# Mutations in a minibinder against stationary phase growth adaptation protein

The target is stationary phase growth adaptation protein from Gammaproteobacteria.

Target sequence: MIYWNDFVCDGITYPLKHLHPEIWEFTQAAKGDKPEKVYKIRIIYSLHCFTVKGGTKLPYSDNRETRSFCFTRYEDSKMLPEIIKTLEAGYVYHTGRQNFLRIDQGTAKEYEVFFTVTRTQGVDLQIYIQSAYLRTRGHTPKAGKIRFAIIAYNTLIGKKISPPRR

Starting binder: DEEYMENVYTSILVEIIMMNPSLTKEELREKSWKQFKEDKIDISEEDFNKVFDLQYEEWIEIRKLVNQ

In silico complex, binder last:
Amino acid sequence: MIYWNDFVCDGITYPLKHLHPEIWEFTQAAKGDKPEKVYKIRIIYSLHCFTVKGGTKLPYSDNRETRSFCFTRYEDSKMLPEIIKTLEAGYVYHTGRQNFLRIDQGTAKEYEVFFTVTRTQGVDLQIYIQSAYLRTRGHTPKAGKIRFAIIAYNTLIGKKISPPRR
Amino acid sequence: DEEYMENVYTSILVEIIMMNPSLTKEELREKSWKQFKEDKIDISEEDFNKVFDLQYEEWIEIRKLVNQ
């Protein structure tokens, strides 16, 4: 399920439309002999962006699992669609696996966003937001930073993205 | 820590399942388990199979919805 139903608790509705699939047009500027490239990117959000494990209080289910609705993650997730679009000019960490981590640094609290980028049909790329939460014990990946534009281009042409040198 | 490990499992499985649309569920399981072993993921085969079954159902559903 990727069109999340609103959460209803004690007669109050908590909308989740901000976490429904969205098309983002990412523009990579022309550079040298390479022309401008516009990517159509579908952004899809995981159940984990607004829930936590352990579904006995405030249950929220998709087709596979039941988790607990988390008001803190839900409120923080309202900024998530705008945060993803800041990747246009941004850097992310290569986790050493097949995913990437964007961290809000420079505050007392750091918002972590884990995501993958794949090719797909109907649009150029898909970003899957695996989870998003405020970290309490931050572990910055060893692999270091890479520009999102490099991730987008290499994924589009089917090239694996290696961890950058530290 | 449990959330981090779930993210690691997801990152490996999403690539294998989404990038190999012609493979059967059992071929995807075998390929995924091989990748988990190569990456030295500390998980029992029993727990891997539970994680794989859960993730496979999600990714197949997502693949259908985004191809409409």

All structures and binding effects described here are computed predictions, not measurements.

## Helix 1 and its surroundings

S11A+M18Q, compared with the starting binder, is predicted to enhance affinity greatly and becomes the current lead. In helix 1, Ala11 rests against target Gln98 and Asn99 as serine did. Met18 only grazed target Gln126, and Gln18 also brushes Thr118, Arg119 and Thr120. These small changes do not explain the gain or apportion it.

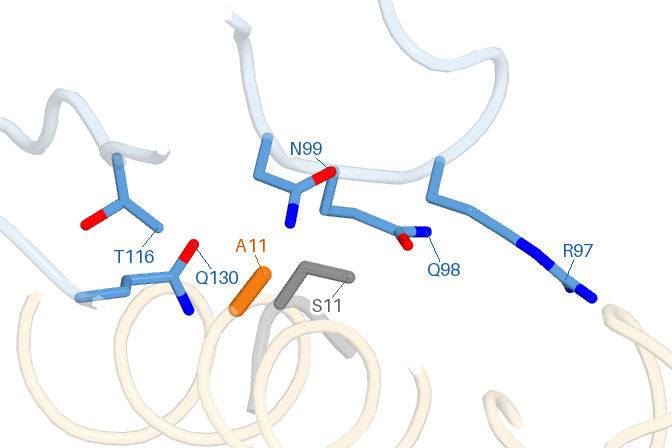
S11A beside target Gln98 and Asn99, with the old side chain gray, the new one orange and target residues blue. In every panel, a dashed line is a polar contact in that particular model; only those that persist from model to model count as bonds in the text.

The binder bearing T10S+I41R+L65P is modelled to engage the target far less tightly than the current lead, and its pose shifts. Ser10 gives up packing on target Tyr128, and Arg41, in a binder loop, brings positive charge near target Arg97. Pro65 loses target Ile2 and may also distort helix 3.

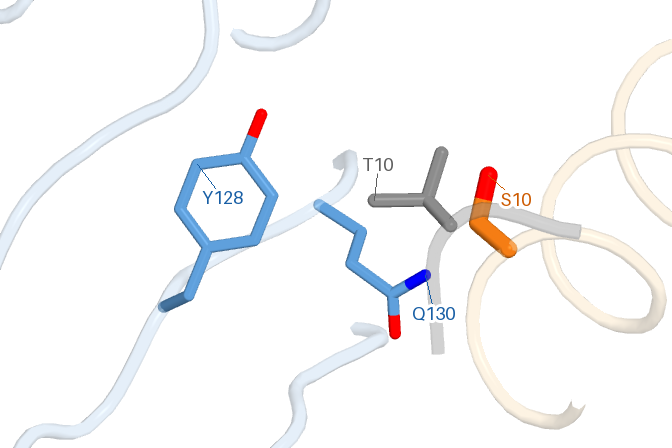
T10S with target Tyr128 and Gln130.

The predicted affinity of the A11S+M19A variant falls far behind that of the current lead. Ser11 keeps the contacts with target Gln98 and Asn99, but Ala19 loses methionine's packing on target Thr118 and Arg119. The shorter side chain plausibly leaves that surface uncovered, although the serine may contribute too.

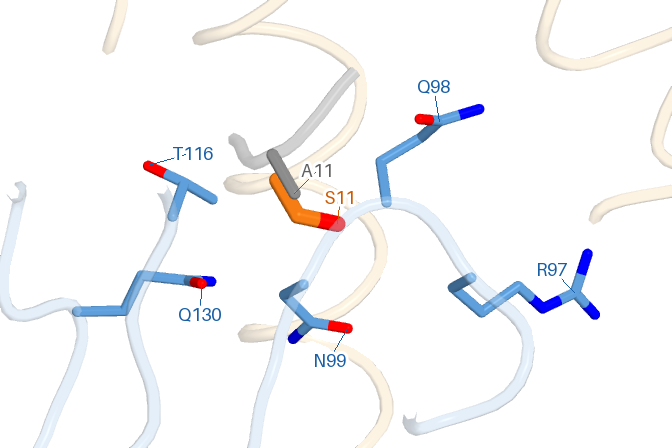
A11S with target Arg97, Gln98 and Asn99.

E15K+I16V+E61S is predicted to enhance affinity, and all three mutations enter the current lead. Glu15 hardly reached the target, whereas Lys15 packs on target Thr116 and hydrogen-bonds to the Arg97 backbone. In helix 3, Ser61 trades a hydrogen bond with target Asn63 for one to the Met1 backbone. Binder position 16 makes no steady contact either way, and no mutation's share is isolated.

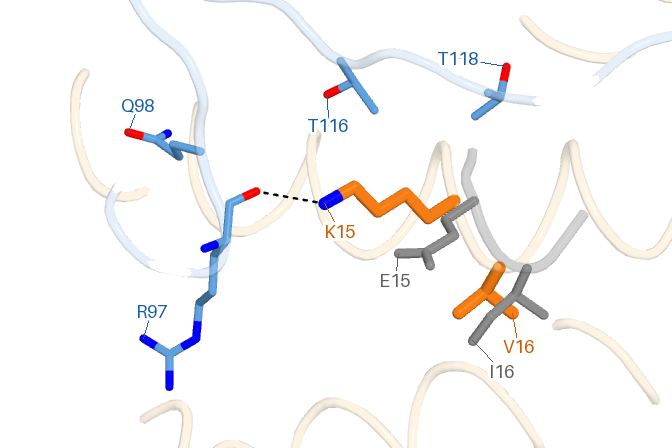
E15K+I16V with target Arg97, Gln98, Thr116 and Thr118.

## Helix 3 and the target's loops

With L54F+E58D+I62S, the binder is expected to engage the target far less tightly than the current lead, and no reliable pose emerges. In the lead, Glu58 forms a salt bridge with target Arg64 and a hydrogen bond with Tyr128, while Ile62 packs on target Ile2, Ile44 and Tyr128. Shortening both side chains could undermine this patch, but the new contacts are unknown.

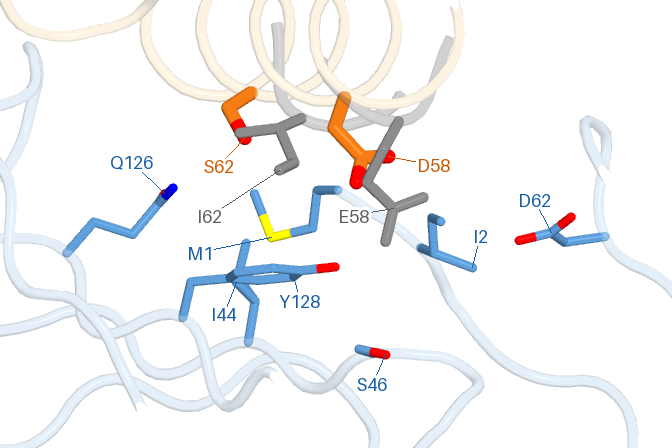
E58D+I62S with target Ile2, Ile44, Asp62 and Tyr128.

For L54F alone, predicted affinity comes out behind the current lead. Phe54 retains leucine's packing on target Arg64 and Glu65 and its backbone hydrogen bond to Arg64. Further along the helix, Ser61 loses its bond to target Met1 and Ile62 leaves target Tyr128, suggesting that the ring disturbs how the helix sits.

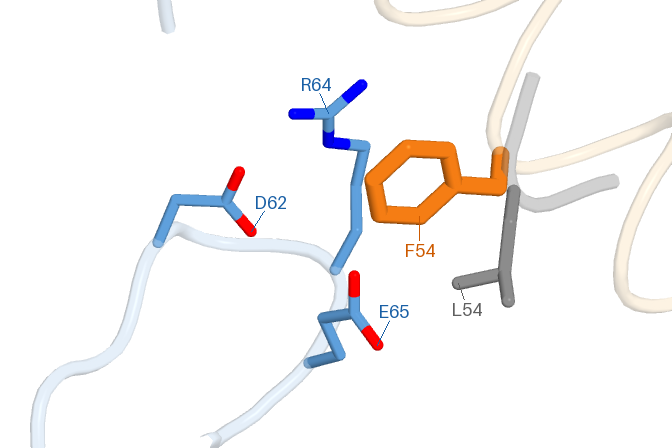
L54F with target Asp62, Arg64 and Glu65.

E3M+E57I+L65A is predicted to reduce affinity relative to the current lead. Met3 still touches target Tyr133 but cannot form glutamate's salt bridge with Arg73, and Ile57 loses target Arg64. Leu65 covered target Ile2, Tyr3, Pro21 and Arg42, of which Ala65 reaches only Ile2. Any of these losses could matter.

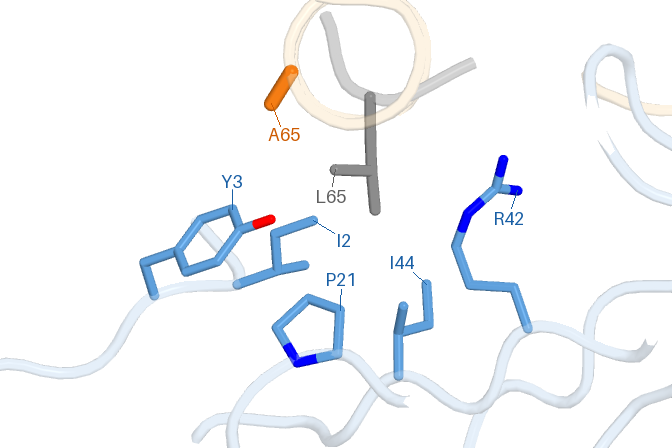
L65A with target Ile2, Tyr3, Pro21 and Arg42.

The binder bearing V66I is modelled to hold the target more tightly and becomes the current lead. Near the end of helix 3, both side chains pack on target Gln121. The added methylene may fill that site better, though no new contact confirms this, and binder Ile62 loses target Ile2.

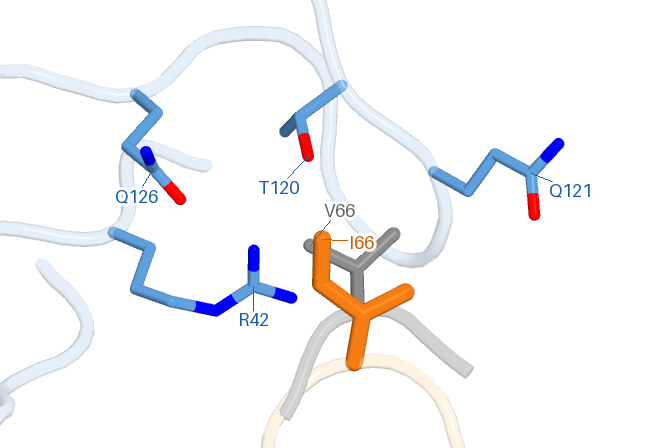
V66I with target Arg42, Thr120, Gln121 and Gln126.

The computed affinity of E57L+W59Y comes out about even with the current lead, which is retained. Leu57 packs on target Arg64 as glutamate did, so this contact appears not to need a negative charge. Neither Trp59 nor Tyr59 touches the target steadily.

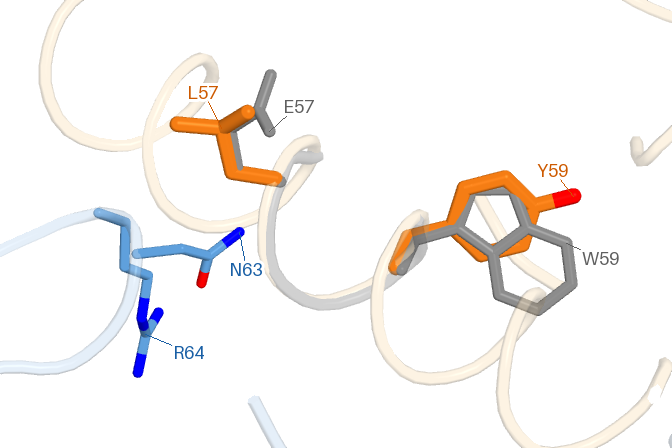
E57L+W59Y with target Asn63 and Arg64.

T10I+L54I, compared with the current lead, is predicted to reduce affinity. Ile10 stays on target Gln130, and Ile54 on target Arg64 and Glu65. However, binder Asn7 loses its side-chain hydrogen bond to Gln130 and Val14 leaves target Thr116, so the altered shapes may unsettle helix 1.

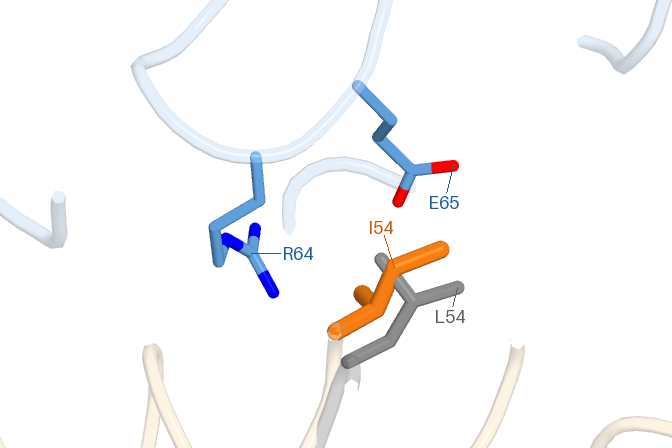
L54I with target Arg64 and Glu65.

## Helices 1 and 2 and the target's strands

The N7F+K15Y binder is expected to engage the target far less tightly than the current lead. The Asn7 side chain hydrogen-bonds to target Gln130, Ser131 and Tyr133. Phe7 cannot make these bonds and instead packs on target His48 and Ser131, while Tyr15 exchanges target Thr116 for Gln98. The lost polar network is a likely contributor.

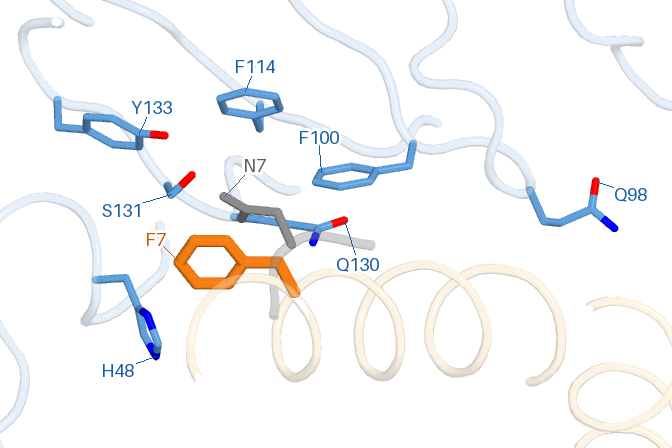
N7F with target His48, Gln130, Ser131 and Tyr133.

The predicted affinity of the E27Q variant trails that of the current lead. This helix 2 position has no steady target contact before or after losing its charge. Binder Ile12 moves from target Arg97 to Gln98, but the contacts offer no clear explanation.

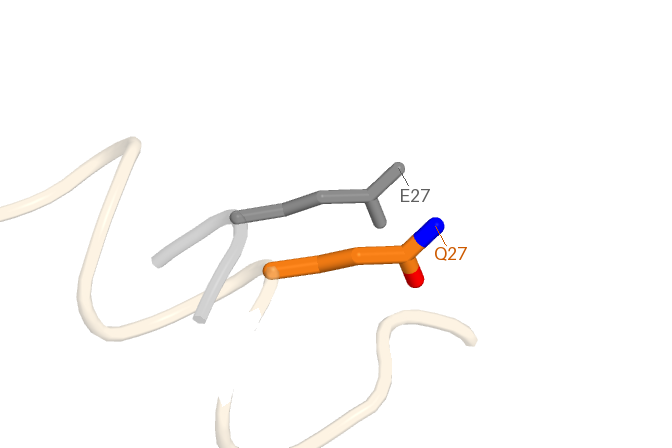
E27Q, with no target residue near enough to draw.

N7I+D39E is predicted to lower affinity relative to the current lead. Ile7 packs on target Phe114, Ser131 and Tyr133 and keeps the backbone bond to Gln130, but lacks asparagine's side-chain hydrogen bonds. In helix 2, Glu39 forms a salt bridge with target Arg97, which aspartate only skimmed. That gain apparently fails to offset the losses, which include Lys15 packing on target Thr116.

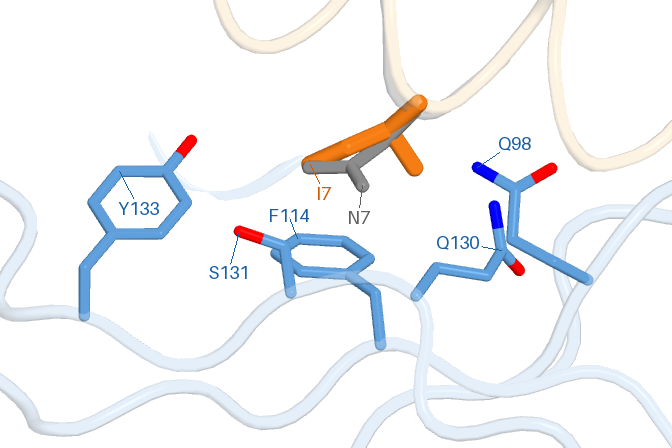
N7I with target Phe114, Gln130, Ser131 and Tyr133.

Carrying E3M+A11Q, the binder is modelled to engage far less tightly than the current lead and has no dependable pose. Methionine again removes the charge that pairs with target Arg73. Ala11 lies close to target Arg97, Gln98, Thr116 and Gln130, so glutamine may be too large there, although the uncertain pose leaves this open.

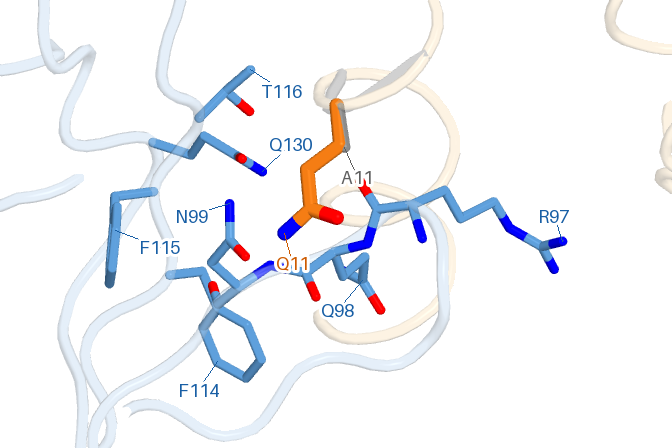
A11Q, overlaid on the current lead's pose, with target Arg97, Gln98, Thr116 and Gln130.

The computed affinity of V14D comes out far behind the current lead. Val14 packs on target Thr116 and Tyr128, while Asp14 keeps only Tyr128. A carboxylate pressed against this uncharged strand surface probably sheds water without compensation. Binder Asn7 and Leu54 also lose hydrogen bonds, to target Gln130 and Arg64 respectively.

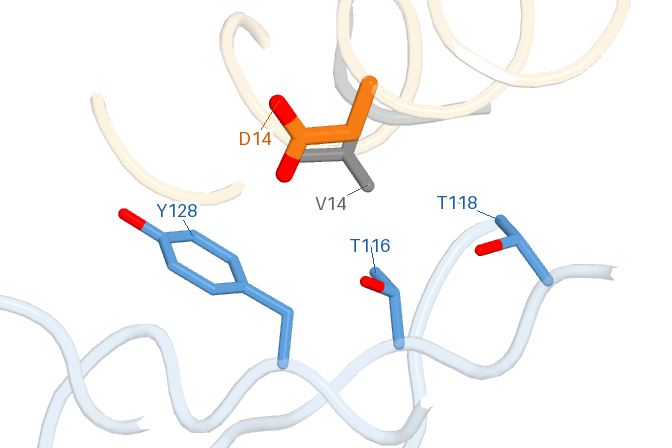
V14D with target Thr116, Thr118 and Tyr128.

N7H+I41K is predicted to reduce affinity sharply relative to the current lead. His7 preserves the side-chain hydrogen bond to target Ser131, but not those to Gln130 and Tyr133. Lys41, like the earlier arginine, places positive charge near target Arg97. An incomplete network and repulsion may both contribute.

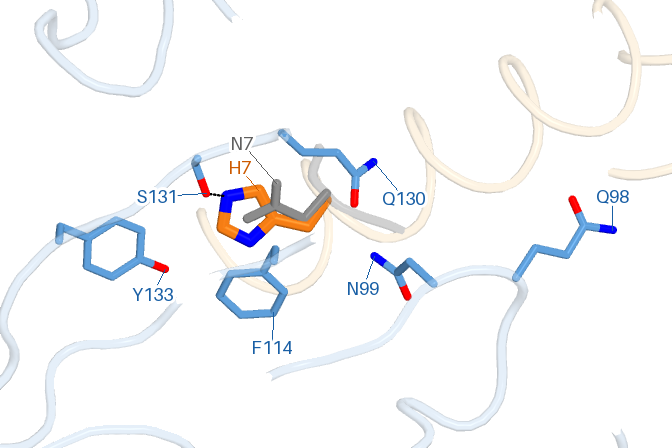
N7H with target Asn99, Phe114, Gln130 and Ser131.

## The C-terminal portions of helices 1 and 3

The binder bearing K15E+I66T is expected to hold the target far less tightly than the current lead. Glu15 leaves target Thr116 for Gln98 and a salt bridge with Lys160. The smaller, polar Thr66 only brushes target Gln121 and nearby residues where isoleucine packed. As in the N7I+D39E design, a new salt bridge does not ensure a better prediction.

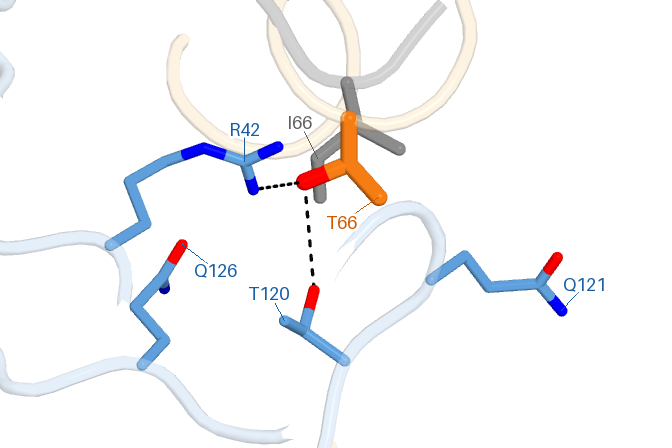
I66T with target Arg42, Thr120, Gln121 and Gln126.

The predicted affinity of M19Q+L54R+S61W lags far behind that of the current lead. Gln19 makes only glancing contact with target Thr118, where methionine packed. Arg54 keeps leucine's contacts with target Arg64 and Glu65. Trp61 lies against target Met1 and Asn63 but loses serine's hydrogen bond, and its bulk may explain why binder Ile62 and Leu65 lose target Tyr128 and Arg42 respectively.

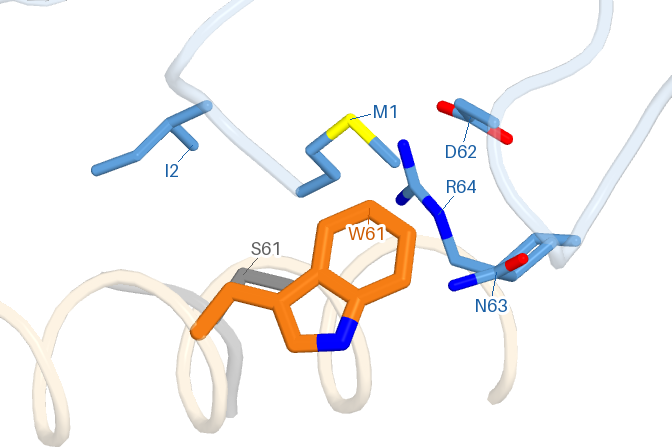
S61W with target Met1, Ile2 and Asn63.

## The interface as a whole

The best design combines S11A+E15K+I16V+M18Q+E61S+V66I. It has a confidently modelled interface and is predicted to bind far more tightly than the starting binder.

Final binder: DEEYMENVYTAILVKVIQMNPSLTKEELREKSWKQFKEDKIDISEEDFNKVFDLQYEEWISIRKLINQ

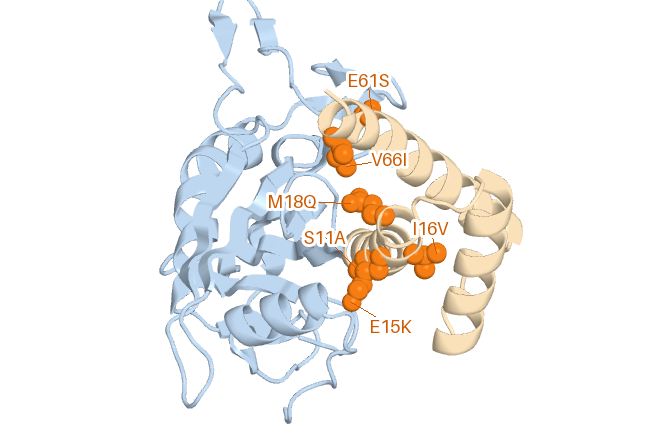
The final complex, with the target pale blue, the binder pale orange and side chains that differ from the start as orange spheres.

The predictions favor a binder that meets this target with helices 1 and 3. Helix 1 is best served by acidic residues facing target Lys53, Arg73 and Arg135, by asparagine at position 7 bonding to target Gln130, Ser131 and Tyr133, and by a small residue at 11. Nonpolar Val14 and Met19 cover target Thr116, Tyr128 and Thr118, with Lys15 also on Thr116 and Gln18 bonding to target Gln126.

In helix 3, they favor Leu54 and Glu58 against target Arg64, a small hydrogen-bonding Ser61 at target Met1, aliphatic Ile62 and Leu65 over the patch around target Ile44 and Tyr3, and Ile66 on target Gln121. Binder positions 57 and 59 appear more tolerant.

The predictions disfavor aspartate at 14, phenylalanine at 54 and the loss of glutamate at 27, each tested alone. With less certainty, because the mutations came in combinations, they also disfavor replacing Asn7, placing positive charge at 41 near target Arg97, enlarging positions 11 or 61, and shortening the nonpolar side chains that pack on the target.